# Design review: a helical minibinder against a Hyphomicrobiales acylphosphatase

The binder covers a surface of this Hyphomicrobiales acylphosphatase made of two helices and an adjoining proline-containing loop, where exposed nonpolar side chains lie among polar and charged ones.

Target sequence: MTDRAIVHVTVRGRVQGVGYRAWVEDQAILNGLDGWVRNRSDGSVEALFEGPSDDVAAMVAACRMGPPSARVDAVTANPATSDQLKPRQPGGTFSVLPTL

Starting binder, 66 residues: SARIELGKRLLEADLREVAKKFEEIEKKYAGDPKEKKREREELEEYEENRLAEYKAVIAKLEREAQ

A model of the two together, with the target as the first chain:
Amino acid sequence: MTDRAIVHVTVRGRVQGVGYRAWVEDQAILNGLDGWVRNRSDGSVEALFEGPSDDVAAMVAACRMGPPSARVDAVTANPATSDQLKPRQPGGTFSVLPTL
Amino acid sequence: SARIELGKRLLEADLREVAKKFEEIEKKYAGDPKEKKREREELEEYEENRLAEYKAVIAKLEREAQ
């Protein structure tokens, strides 16, 4: 019924070392989404979400809040392509990737 | 279903963490009533928004299970 979307997200703020990636994984599973999340060496958290467009939009909105211990200063979200899903584990599970 | 149960567990976990943060605010700002009030109000707003989000997702999952 709903169109599918792929969205690339960069989250900036106090978002590393506060459980942000584990929280993203749990939220993505709750929303039934595919994709991945990782830390970046510049201090940001990067994620890719794939699924029904309404559920992806809900996930992006959740990222603006984050877990209670985080402070999210900015979220940048842009359309992405299926090639960007390639780093995740096969089989449609949401993945936590190594830091780049 | 498994996702409905996950949503309920995550809500409970978030509420426990929020409760701990309320306690921390009481201690950290014991000598600064103005800042304590501001910090409490921000955390209350966070809690209200997270509850609404969990409620919406769980309700959606319940509808899909029908």

At the start, binder helix 1 runs from target I29 and L30 to the loop at target P68 and S69. Binder helix 2 also meets that loop and crosses both target helices, touching target W23, Q27, M65 and D55.

All structures and outcomes here are computed rather than measured, so each statement about binding is a prediction drawn from a modelled interface. Each trial mutates the current lead, the best binder up to that point.

## Trial 1: K21→L + E53→Y

Relative to the starting design, K21→L + E53→Y makes the predicted interaction stronger. On helix 2, E53 only grazes target A62 and M65, whereas tyrosine packs against both and hydrogen-bonds to target Q27 and N31. On helix 1, leucine takes over lysine's contact with target P68. Binder R50 also shifts its hydrogen bond from target Q27 to the backbone of target G66. The tyrosine's ring and hydroxyl seem suited to this mixed surface, but the trial cannot apportion credit. Both mutations carry forward.

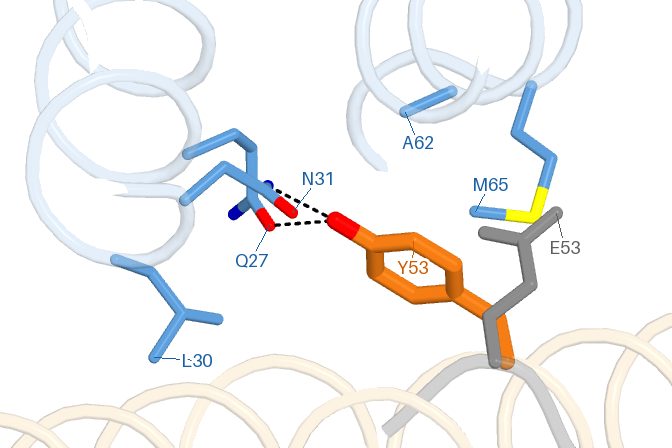
E53→Y beside target Q27, L30, N31, A62 and M65, with the old side chain gray, the new one orange and target residues blue. The close-ups each come from a single predicted structure, whose polar contacts are dashed; the text counts only contacts that most of the models share.

## Trial 2: V57→R

With V57→R in the binder, the complex is expected to be more stable. Valine on helix 2 rests against target L30. The longer arginine instead forms a salt bridge with target D55, hydrogen-bonds to target N31 and lies against target A58. Reach and positive charge probably both help at this acidic edge. R57 joins the current lead.

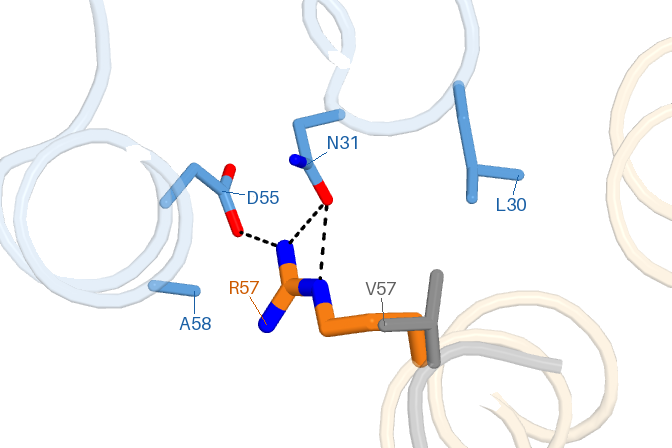
V57→R with target L30, N31, D55 and A58.

## Trial 3: R3→A

R3→A is predicted to give a worse binder. Near the start of helix 1, arginine hydrogen-bonds to the backbone of target I29 and L30. Alanine has no side-chain donor and only brushes target L30, which also loses its packing with binder Y54. The arginine appears to fasten this end of the interface, and it stays.

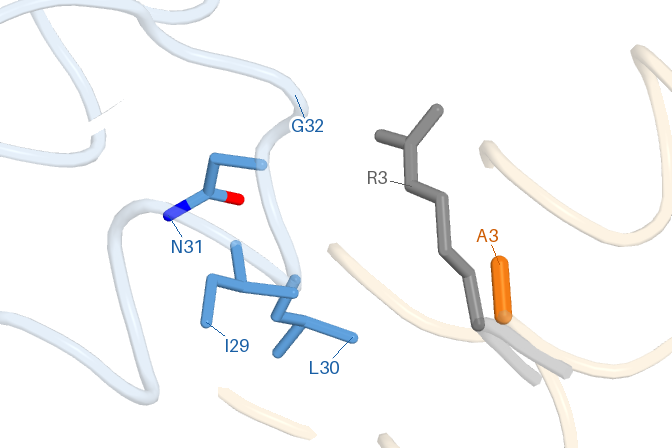
R3→A with target I29, L30, N31 and G32.

## Trial 4: N49→Q

The N49→Q variant shows a gain in computed affinity. The mutation lengthens an amide side chain on helix 2 by one carbon, yet both versions make only glancing contact with target M65. The contacts do not explain the gain. Q49 carries forward.

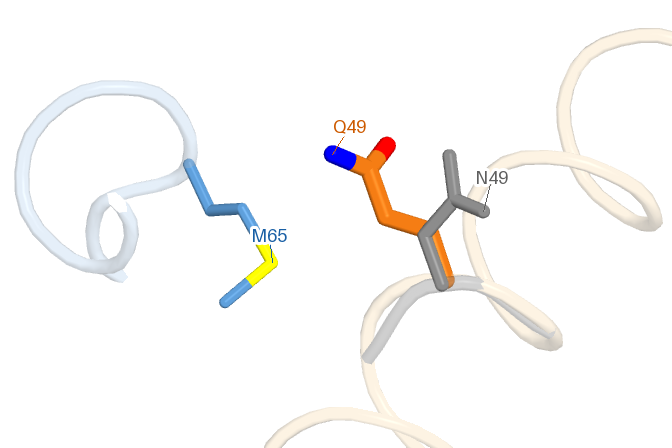
N49→Q next to target M65.

## Trial 5: R57→F

Compared with the current lead, R57→F makes the modelled interaction far weaker. Phenylalanine settles against target L30 and N31 but cannot replace arginine's salt bridge to target D55 or its hydrogen bond to target N31. Binder Y53 loses its own bond to that asparagine. New contacts elsewhere, including binder Y54 with target W23, apparently cannot make up for this polar network. R57 stays.

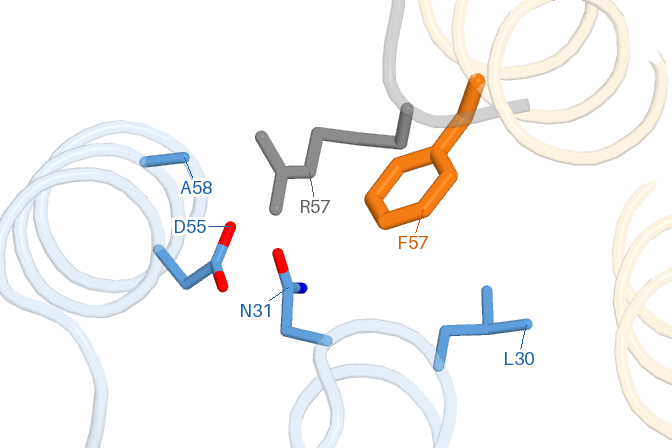
R57→F among target L30, N31, D55 and A58.

## Trial 6: R3→T + R57→D

If the binder acquires R3→T + R57→D, the complex is predicted to be much less stable. In the current lead, R3 bonds to the backbone of target L30, and R57 engages target N31, D55 and A58. The variant cannot be placed reliably, so its contacts are unknown. Threonine may be too short and aspartate may repel target D55, but neither effect is isolated. Both mutations are dropped.

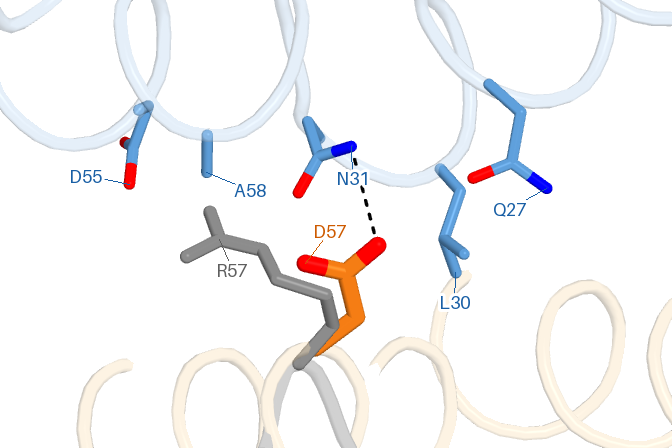
R57→D with target Q27, L30, N31, D55 and A58.

## Trial 7: R3→D + L6→P

The prediction for R3→D + L6→P is a far worse binder. Aspartate loses arginine's bond to the backbone of target L30 and finds no lasting partner. Leucine on helix 1 covers target I29 and L30, while proline only skims the latter. Binder Y53 also loses its bond to target N31. Proline lacks a backbone amide hydrogen and may disturb the helix, though either mutation could drive the loss. Neither is kept.

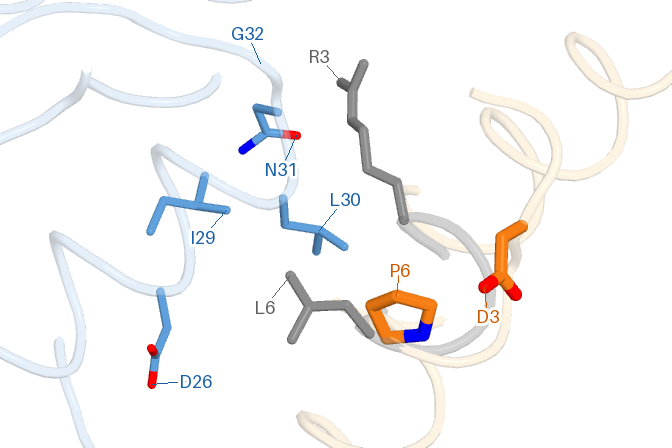
R3→D + L6→P near target D26, I29, L30, N31 and G32.

## Trial 8: Y53→R

Modelled against the target, Y53→R brings a large loss in affinity. Arginine lies along target A61 and A62, giving up tyrosine's hydrogen bonds to target Q27 and N31 and its packing against target M65. Binder E17 and E39 gain contacts with target S69 and R71, respectively, without rescuing the result. A rigid ring with a polar tip probably fits here better than a flexible charged chain. Y53 stays.

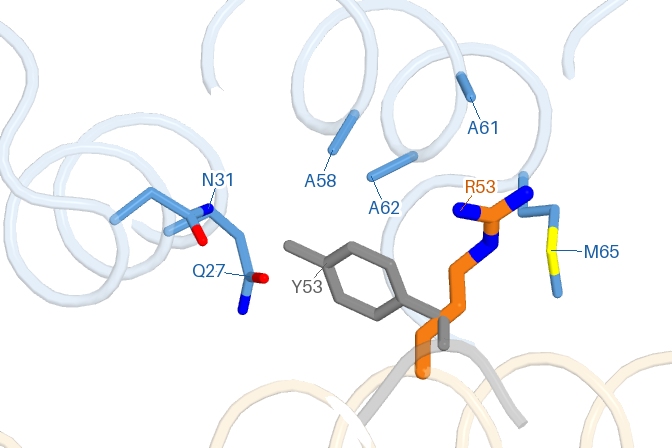
Y53→R with target Q27, N31, A58, A61, A62 and M65.

## Trial 9: Y46→L

Relative to the current lead, Y46→L leaves the predicted interaction about as strong. Tyrosine on helix 2 rests on target M65 and hydrogen-bonds to its backbone, whereas leucine makes no persistent contact with the target. Those contacts therefore seem dispensable in this version of the binder. The current lead keeps Y46.

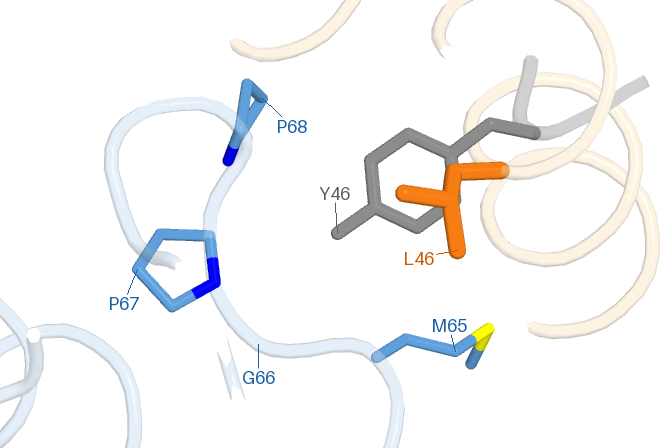
Y46→L beside target M65, G66, P67 and P68.

## Trial 10: Y46→H

With Y46→H, the complex is expected to be about as stable as before. Histidine also fails to keep tyrosine's hold on target M65, and binder R50 loses its bond to the backbone of target G66. New hydrogen bonds from binder E17 to target S69 and from binder Y54 to target W23 may compensate. The mutation is not adopted.

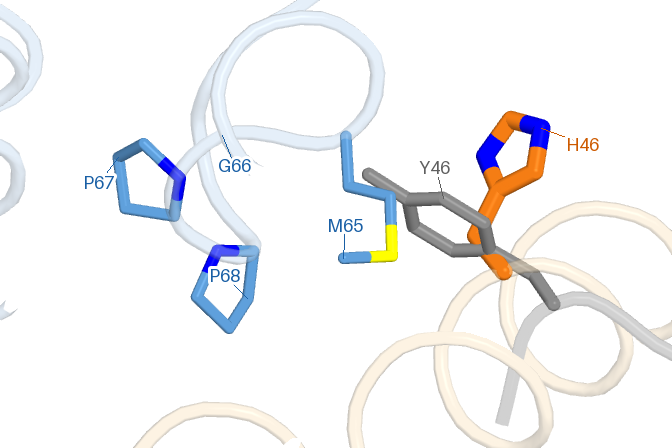
Y46→H beside target M65, G66, P67 and P68.

## Trial 11: R50→I

R50→I is predicted to make a better binder. Arginine on helix 2 touches target M65 and P68 and bonds to the backbone of target G66. Isoleucine packs against target W23 and M65, a nonpolar pair that plausibly prefers a compact hydrophobic partner. Binder Y46 now meets target P68 and moves its backbone hydrogen bond from target M65 to G66, while binder D14 gains a hydrogen bond to target W23. I50 enters the current lead.

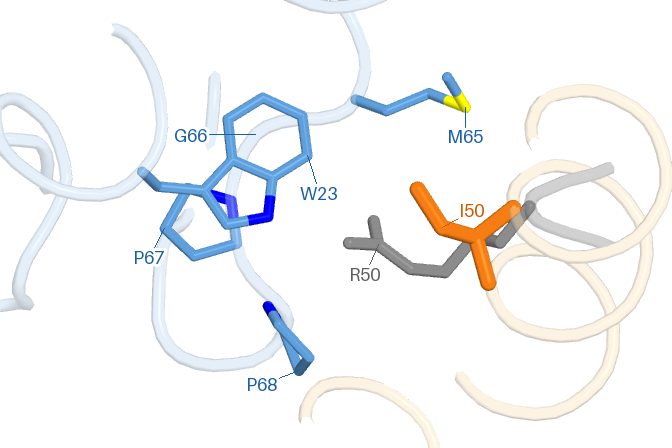
R50→I with target W23, M65, G66, P67 and P68.

## Trial 12: E39→W + Y53→V

The E39→W + Y53→V variant shows a loss in computed affinity. On helix 2, tryptophan gives up glutamate's salt bridge with target R71 and gains no stable contact. Valine scarcely reaches target M65 and loses tyrosine's contacts with target Q27, N31 and A62. Binder I50 also comes away from target W23. The result agrees with trial 8 on the value of Y53, but either mutation may contribute. Neither carries forward.

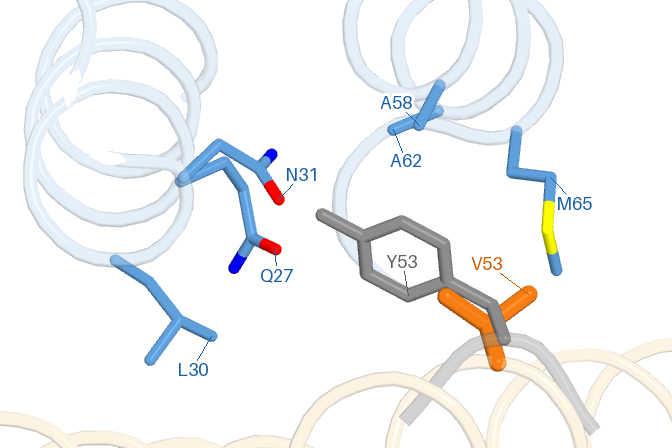
Y53→V with target Q27, L30, N31, A58, A62 and M65.

## Trial 13: Y46→N

Against the current lead, Y46→N makes the predicted interaction much weaker. Tyrosine's packing with target M65 and P68 disappears, along with its bond to the backbone of target G66. The binder docks differently, with asparagine just brushing target R14 and S69. Y46 may matter more now that binder R50 no longer holds the loop. However, leucine and histidine are tested only alongside R50, so the choice of replacement could also explain the contrast. Y46 stays.

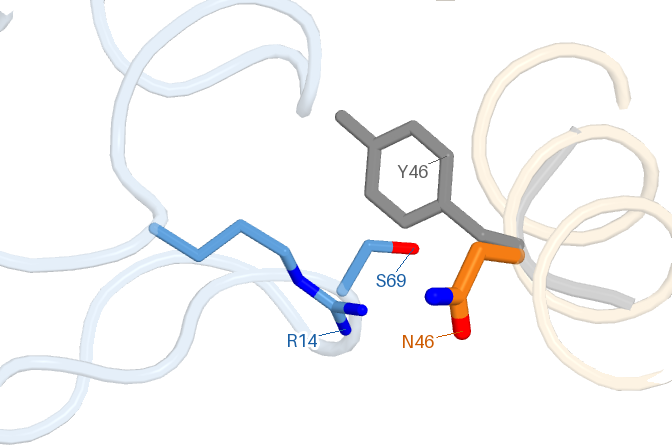
Y46→N near target R14 and S69, with the old binder laid onto the new pose.

## Trial 14: Y46→R

If the binder takes on Y46→R, the modelled complex is far less stable. Tyrosine's contacts with target M65, G66 and P68 are again lost as the binder changes position. Arginine ends up against target R14, bringing two positive charges together. Repulsion may add to the cost, but neutral asparagine also fares poorly, which suggests the lost loop contacts as a shared cause. The current lead stands.

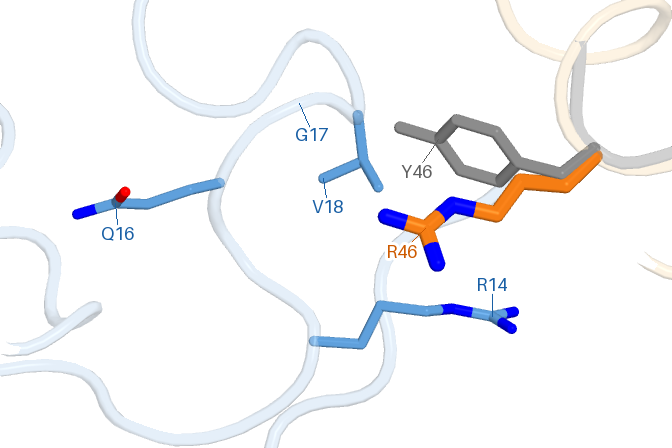
Y46→R near target R14, Q16, G17 and V18, with the old binder overlaid on the new pose.

## Trial 15: V18→W

The prediction for V18→W is a much worse binder. Valine on helix 1 sits against target P68. The variant yields no trustworthy binding arrangement, so there are no new contacts to interpret. One plausible reason is that the bulky indole cannot fit where the helix meets the target loop. V18 is retained.

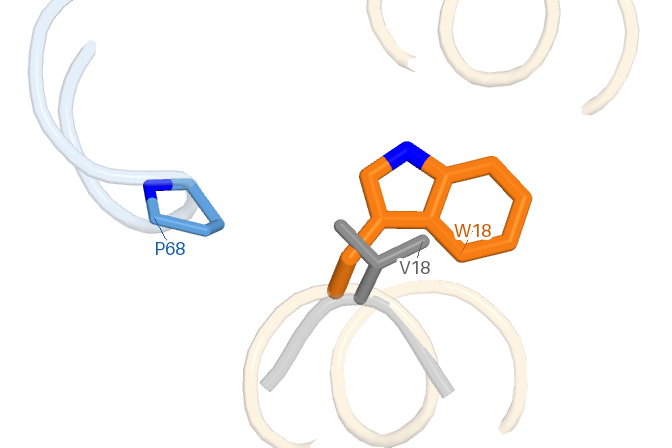
V18→W beside target P68, with the variant laid onto the earlier design's pose.

## Trial 16: E42→I

E42→I produces essentially no change in computed affinity. Glutamate on helix 2 has only marginal contact with target R71, and isoleucine has no consistent target partner. Binder Y46 adds a contact with target P67, to no evident benefit. Position 42 appears peripheral, and E42 remains.

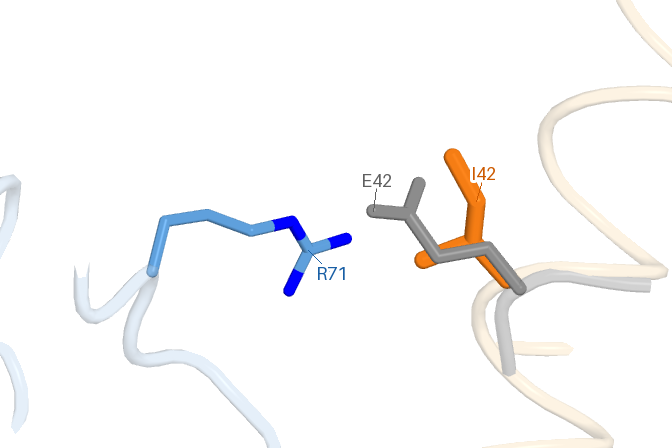
E42→I near target R71.

## Trial 17: E17→T

Relative to the current lead, E17→T makes the predicted interaction neither appreciably stronger nor weaker. Both residues pack against target P68 from helix 1, and binder Y46 again picks up target P67. The contact at position 17 seems to need neither glutamate's charge nor its length. E17 stays.

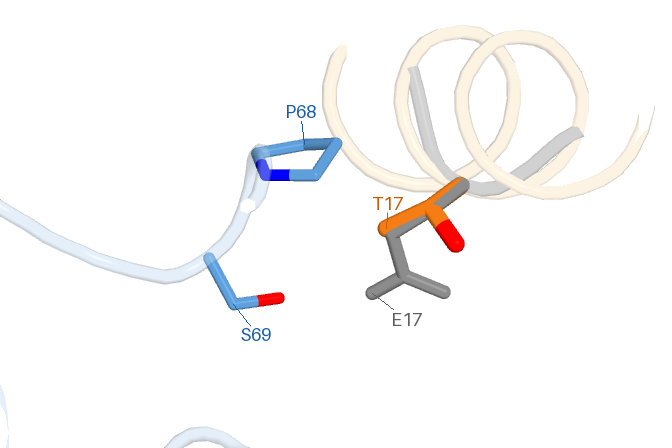
E17→T with target P68 and S69.

## Trial 18: L21→I

With L21→I, the complex is expected to be roughly as stable as before. Isoleucine keeps leucine's contact with target P68 and adds one with target S69. These similarly sized nonpolar residues appear interchangeable at this point on helix 1. L21 is kept.

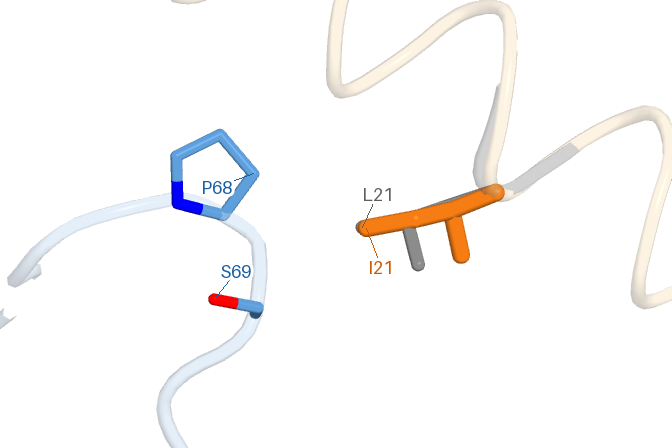
L21→I with target P68 and S69.

## The resulting design

The best design overall comes from trial 11 and carries K21→L + N49→Q + R50→I + E53→Y + V57→R. It is predicted to bind far better than the start, and its interface is modelled with confidence.

Final binder: SARIELGKRLLEADLREVAKLFEEIEKKYAGDPKEKKREREELEEYEEQILAYYKARIAKLEREAQ

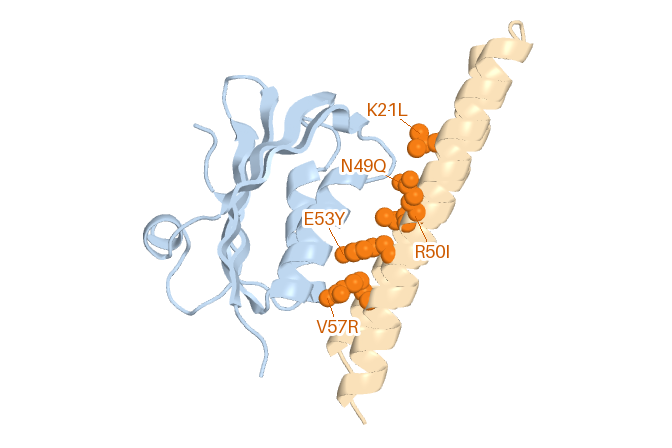
The whole final complex, with the target pale blue, the binder pale orange and side chains that differ from the start as orange spheres.

## What this target wants from a binder

Across the target's helices, the predictions favor a matched row of side chains on binder helix 2. A hydrophobic isoleucine at 50 meets target W23 and M65. Tyrosine at 53 packs against target A62 and M65 while bonding to target Q27 and N31. Arginine at 57 reaches target N31 and D55. Glutamine is preferred to asparagine at binder position 49, for no visible reason.

At one end of the site, the models favor arginine at binder position 3, a long hydrogen-bond donor for the backbone of target L30. At the other, they favor compact binder V18 against target P68, and binder Y46 spanning target M65, G66 and P68, at least alongside I50. Binder L6, L10, D14, E39, Y54 and K60 also make contacts, but none is tested alone. Binder positions 17, 21 and 42 tolerate the single substitutions tried.

The predictions argue against shortening binder R3, replacing Y53 with arginine, trading R57 for a nonpolar ring, crowding position 18 with tryptophan, or pairing I50 with asparagine or arginine at 46. Acidic residues at 3 or 57, proline at 6, tryptophan at 39 and valine at 53 also look unfavorable, though that evidence comes only from paired mutations.